User: Which surface of the bacterial damage-inducible protein DinB does this 94-residue minibinder cover?

Target: MNFEQQIAYNSWANQLIVEAIGGSTETRTDASLLRQFGHLLHVEKEWYNRVMKVNEDTEIWPTLSYEECVDLMSKGSAVDLSEFLSILDEICSYKNSKGVEHKTKVSEILQHVIIHGQHHRAQIALLLRQKGVTPPGTDFIYFTRQT

Starting binder: SLSPEEKLFLKELEEVAALANKYFDEFEAFVKEVAKKSDGDVDLDAIEAKAQELKKEFEEKFKNYPLVLAKYPGTVESFYLLLQSIARDILGDY

The two are predicted to dock like this:
Amino acid sequence: MNFEQQIAYNSWANQLIVEAIGGSTETRTDASLLRQFGHLLHVEKEWYNRVMKVNEDTEIWPTLSYEECVDLMSKGSAVDLSEFLSILDEICSYKNSKGVEHKTKVSEILQHVIIHGQHHRAQIALLLRQKGVTPPGTDFIYFTRQT
Amino acid sequence: SLSPEEKLFLKELEEVAALANKYFDEFEAFVKEVAKKSDGDVDLDAIEAKAQELKKEFEEKFKNYPLVLAKYPGTVESFYLLLQSIARDILGDY
């Protein structure tokens, strides 16, 4: 598995989505679009914090403005998933939302984050289409053709 | 510049977004409470009943926004789909 490529794909796909949401006043203020995208970004942050042992309480369904979503993606604020690459074989111990302890290999957590991201981008694409916007193509194969 | 109708439409968009977020917050809190009380069998019927209740309330209040309704008649369905997404992720025990 080429995790460097998967991380780059995830960033590329998220950038396409944020640009689509920003494409009009209607999309950039839509509560469902922003709630889904905010969720996607905060779940990435929560898993990053668990793996990297950052003691921070992350709300997984935040109410974010479009500008706050863009800020979270900025170089100074975005979590750097590439930090997982040197510890892929390590075990992350964490407690889930019910306080139950789990142990998961970091490589499996990274894969979960990538898959979870595409799951929610598909939900965002459905919402965009319902608003009359053609969603961006975020299939992995499209990313491979860009590089 | 925006016409008076365009300005009213943007105001309706803002108010619909605020209304939806109020219900998203209410639903999220409800699902978290149901999930916390359950150690095995989550009460999925209670969650669905709450989703239907909020969908109905949102739909009734959404009628107060005729410009957004006319342009985006699928808004209530999109609202309900988001409630389902919230429930699915919370029940997944993050």

Expert: It covers a mostly helical face and the adjoining loops. Binder helix 1 lies against target T25, E26 and R35, helix 4 runs past target Q130, Q36, W61 and H39, and the tail reaches the target loop holding S97 and K98. All structures and binding effects discussed here are computed, not measured.

User: The starting design is the first parent. What do Y72F and F79R do to it?

Expert: Computed binding goes down sharply, so the parent stays. Binder loop residue Y72 rests against target E26 and K131, while F79 in helix 4 grazes target S32. The variant cannot be placed reliably, and neither edit can be blamed alone.

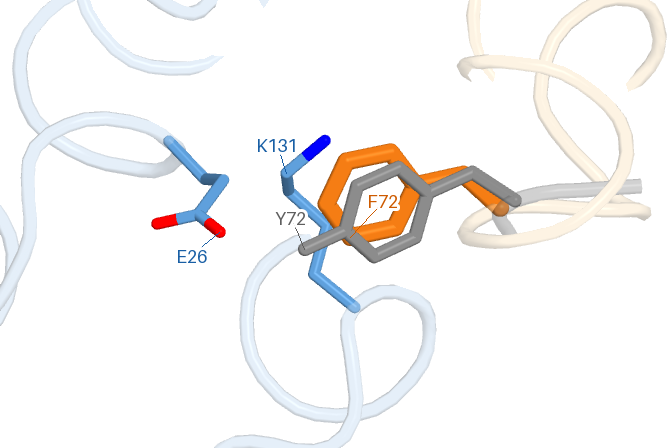
Y72F overlaid on the parent's pose, with the old side chain gray, the new one orange, and target E26 and K131 blue. Throughout, dashed lines are the polar contacts of just the one model drawn; the text goes by what most predictions agree on, which may be fewer bonds.

User: What about S78L, in helix 4?

Expert: It gives a poorer predicted binder and is dropped. Serine hydrogen-bonds to target Q130, whereas leucine lies against L127 and Q130. The added nonpolar contact apparently fails to repay the lost bond.

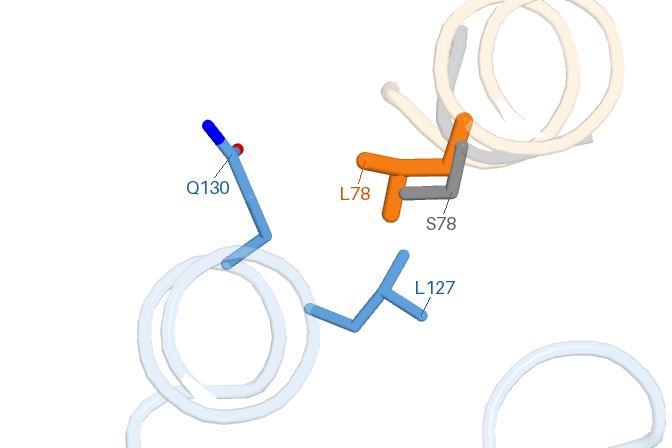
S78L beside target L127 and Q130.

User: And S85A with D93P?

Expert: The pair is predicted to be damaging and is set aside. In helix 4, alanine cannot make serine's hydrogen bonds to target Q36 and Q123. In the tail, proline gives up the salt bridge to target K98, and binder Y94 loses its backbone bond to target R50. Either site could account for the decline.

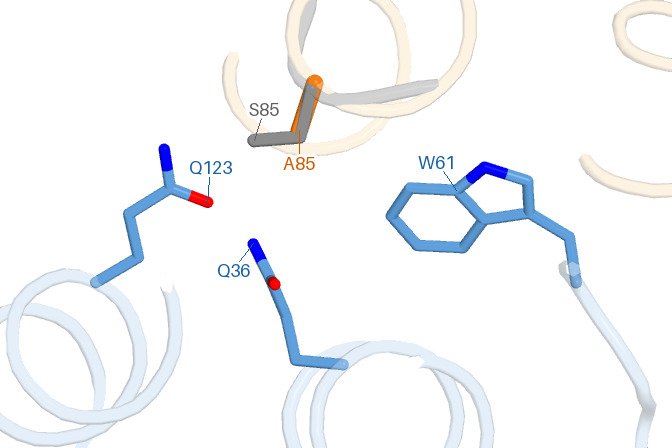
S85A with target Q36, W61 and Q123.

User: How do F24Y and R88A fare?

Expert: They are predicted to be tolerated, without displacing the parent. The ring at binder position 24 in helix 1 still meets target A31 and R35, though no longer S32. Binder R88 in helix 4 only brushes target H119 and Q123, so trimming it probably sacrifices little.

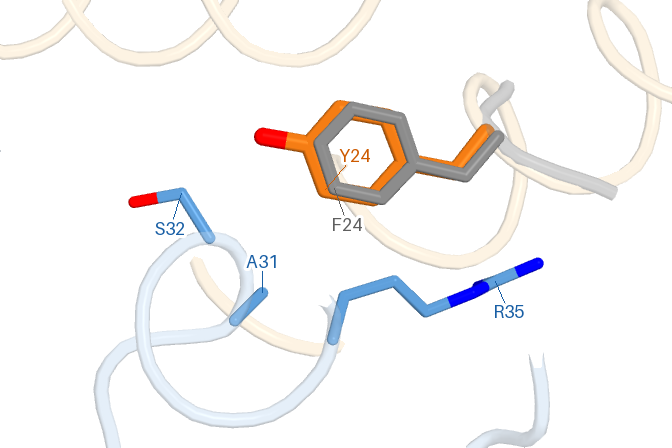
F24Y against target A31, S32 and R35.

User: What happens with Y72Q alone?

Expert: Computed binding goes up, and this becomes the parent. Glutamine keeps the contact with target E26 but leaves K131. Elsewhere, binder L81 gains contact with target L126, while binder K71 loses its salt bridge to E26. A smaller, flexible loop residue may let helix 4 settle more favorably.

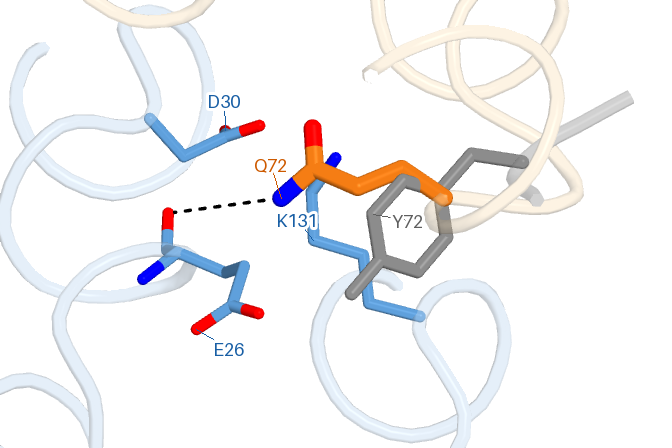
Y72Q near target E26, D30 and K131.

User: What does D89A do in helix 4?

Expert: It is predicted to be advantageous and is carried forward. Alanine still touches target W61 but forfeits aspartate's hydrogen bonds to H39 and H120. The binder's end rearranges: G92 and Y94 gain backbone bonds to target K98 and S97, respectively, and D93 trades its K98 salt bridge for contact with target N96. The benefit may therefore be indirect.

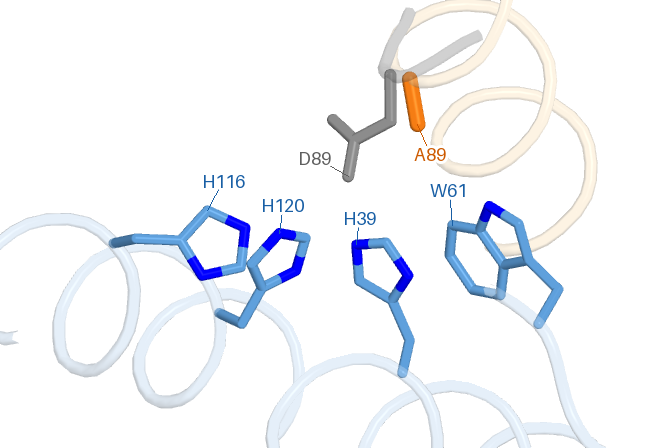
D89A among target H39, W61, H116 and H120.

User: And N21W, in helix 1?

Expert: This is a far poorer predicted binder, so the parent stands. Asparagine hydrogen-bonds to target R35 and sits against T63. With tryptophan, no dependable binding arrangement emerges, plausibly because the large ring crowds a site suited to a small polar group.

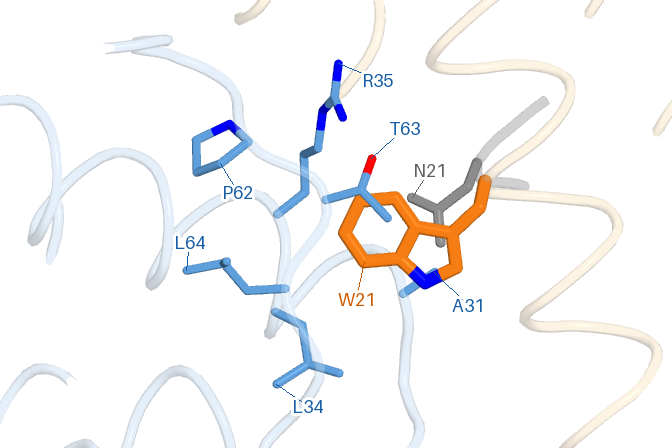
N21W with target R35, T63 and their neighbors.

User: What comes of F9L with R88Y?

Expert: Computed binding holds level, and neither edit is kept. In helix 1, leucine only skims target E26, where phenylalanine makes fuller contact. Binder Y88 just reaches target H119, whereas this parent's arginine has no stable partner. Both changes appear peripheral.

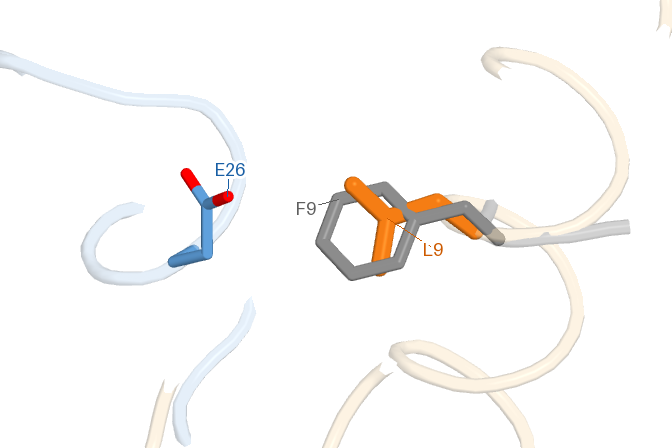
F9L next to target E26.

User: How about G92D and Y94T, at the binder's end?

Expert: Computed binding goes down, and the step is discarded. Aspartate loses glycine's backbone bond to target K98. Threonine touches K98 but gives up tyrosine's backbone bonds to target R50 and S97 and its contact with I60. Binder D93 also disengages, and new contacts elsewhere seem not to compensate for the displaced tail.

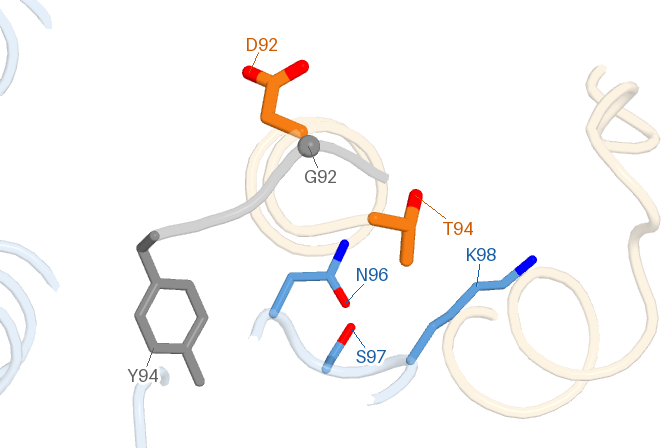
Y94T and G92D near target N96, S97 and K98, with the old binder overlaid on the new pose.

User: What if N21W comes with A89Y?

Expert: The combination is predicted to be severely damaging and is not kept. The parent's contacts from N21 to target R35 and T63, and from A89 to target W61, give way to an uncertain placement. N21W does this alone, so the step says little about tyrosine at 89.

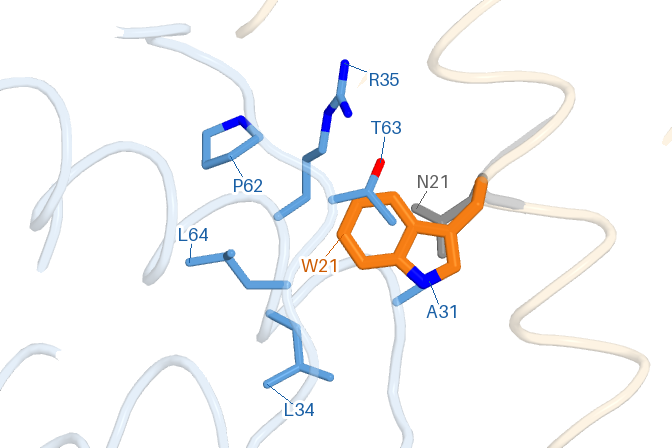
N21W amid target A31, L34, R35 and T63.

User: And A35Y together with A89D?

Expert: That makes a better predicted binder and the new parent. In helix 1, binder A35 has no lasting contact, but Y35 lies against target K98 and forms a backbone hydrogen bond with it. Binder S38 also bonds to K98, while G92 lets go. The restored D89 hydrogen-bonds to target H39 and W61. Since removing that aspartate helps in an earlier step, the new hold on K98 is a plausible cause, but the edits are not separated.

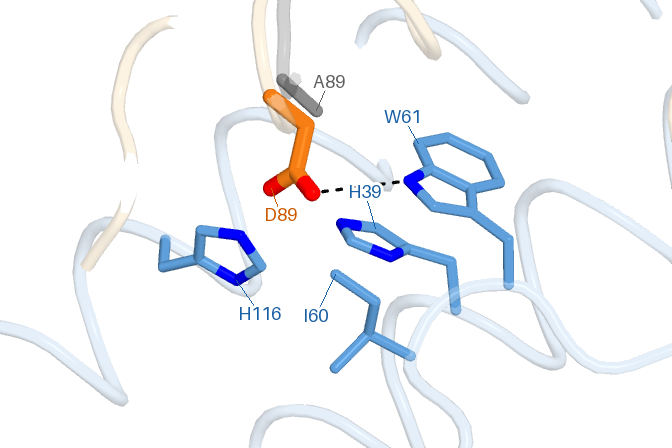
A89D with target H39, I60, W61 and H116.

User: What does Q72H change?

Expert: Computed binding is essentially unchanged, so glutamine stays. Where glutamine simply touches target E26, histidine hydrogen-bonds to it and reaches K131, and binder K71 regains its salt bridge. Those gains may be offset as binder L13 and L81 leave target T25 and L126.

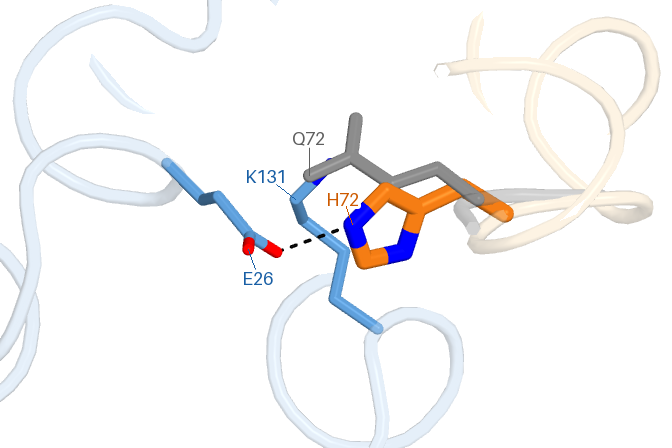
Q72H beside target E26 and K131.

User: How does L13M with F79R turn out?

Expert: Computed binding goes down steeply, and the parent is retained. Binder L13 in helix 1 nestles against target T25 and E26, but the variant has no trustworthy placement. Both steps containing F79R end this way, suggesting that a charge replacing this ring disturbs the binder's packing or its approach to target S32, although F79R is never tested alone.

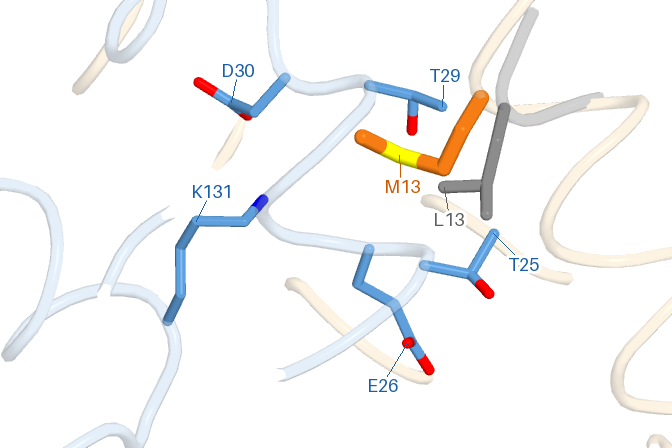
L13M overlaid on the parent's pose, near target T25, E26 and T29.

User: What about K36Q, in helix 1?

Expert: It is predicted to be tolerated but is not adopted. Lysine makes only glancing contact with target K98, while glutamine hydrogen-bonds to S97. The extra bond brings no clear modelled benefit.

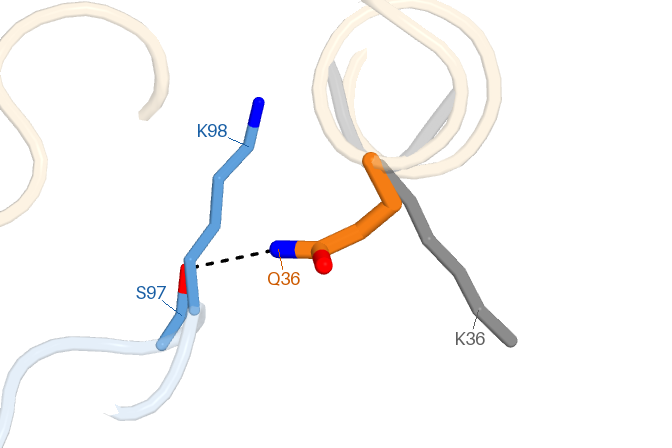
K36Q by target S97 and K98.

User: And R88P?

Expert: The result is a much poorer predicted binder, which is dropped. In this parent, R88 hydrogen-bonds to target H119. Proline loses that contact, and binder Y35 and S38 lose their bonds to target K98. Because alanine and tyrosine are tolerated here in earlier paired steps, proline's distortion of helix 4 is a likelier cause than the missing arginine.

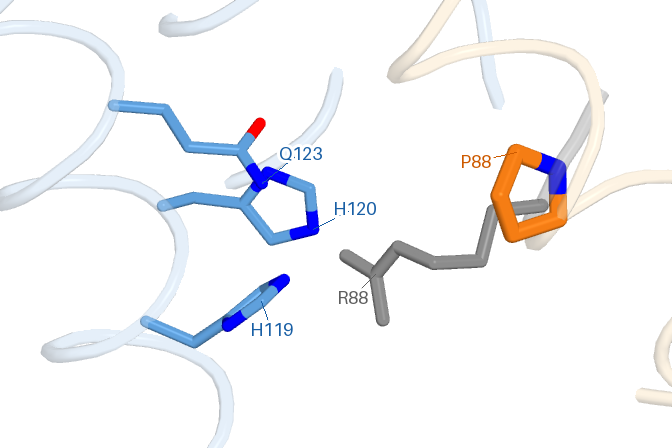
R88P facing target H119, H120 and Q123.

User: What do G74L and L82V do?

Expert: Together they are predicted to be advantageous, and both are kept. Leucine reaches from a binder loop to target Q130, which glycine does not engage. In helix 4, valine retains target S32 and R35 but loses Q36 and W61. Binder K71 recovers its salt bridge to target E26 as Q72 shifts to target K131. The gain could reflect the new loop contact, an easier fit for valine, or both.

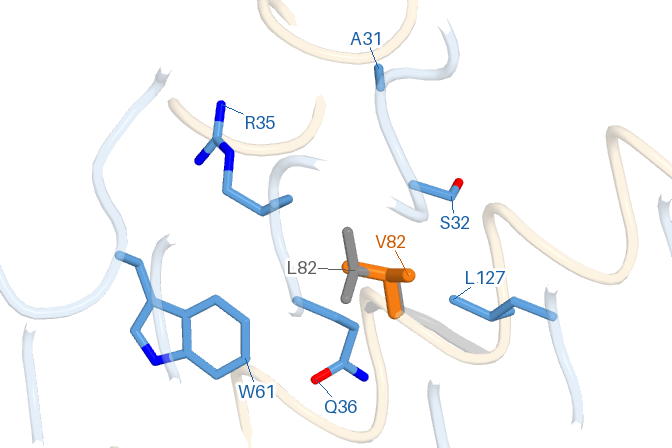
L82V among target S32, R35, Q36 and W61.

User: Which design is best overall, and what does this target want?

Expert: The design carrying A35Y, Y72Q, G74L and L82V is best, a far better predicted binder than the start, with a confidently modelled interface.

Its sequence: SLSPEEKLFLKELEEVAALANKYFDEFEAFVKEVYKKSDGDVDLDAIEAKAQELKKEFEEKFKNYPLVLAKQPLTVESFYLVLQSIARDILGDY

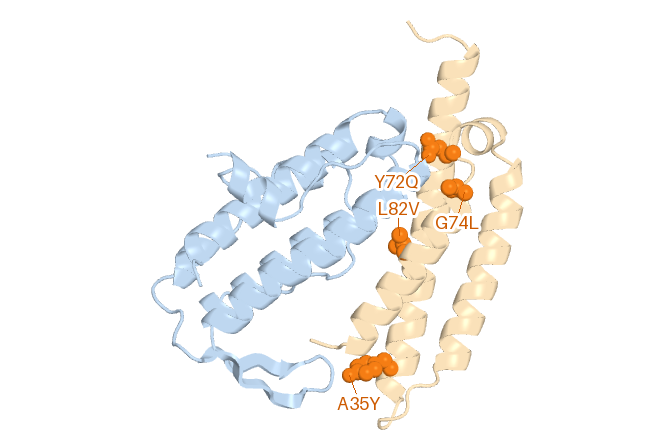
The whole final complex, with the target pale blue, the binder pale orange and side chains that differ from the start as orange spheres.

The predictions favor compact polar groups flanked by nonpolar packing. In binder helix 1, N21 and acidic D25 engage target R35 beside an aromatic ring at 24, while F9, L10 and L13 cover target T25 and E26. In helix 4, serines at 78 and 85 bond to target glutamines, with hydrophobic residues at 81, 82 and 86 alongside. Position 89 meets target W61 as alanine or aspartate, depending on context.

At the edges, the predictions favor glutamine or histidine at binder position 72, leucine at 74 paired with valine at 82, Y35 and S38 against target K98, and a tail retaining D93 and Y94. They disfavor tryptophan at 21, leucine at 78, proline at 88 and, less certainly, arginine at 79.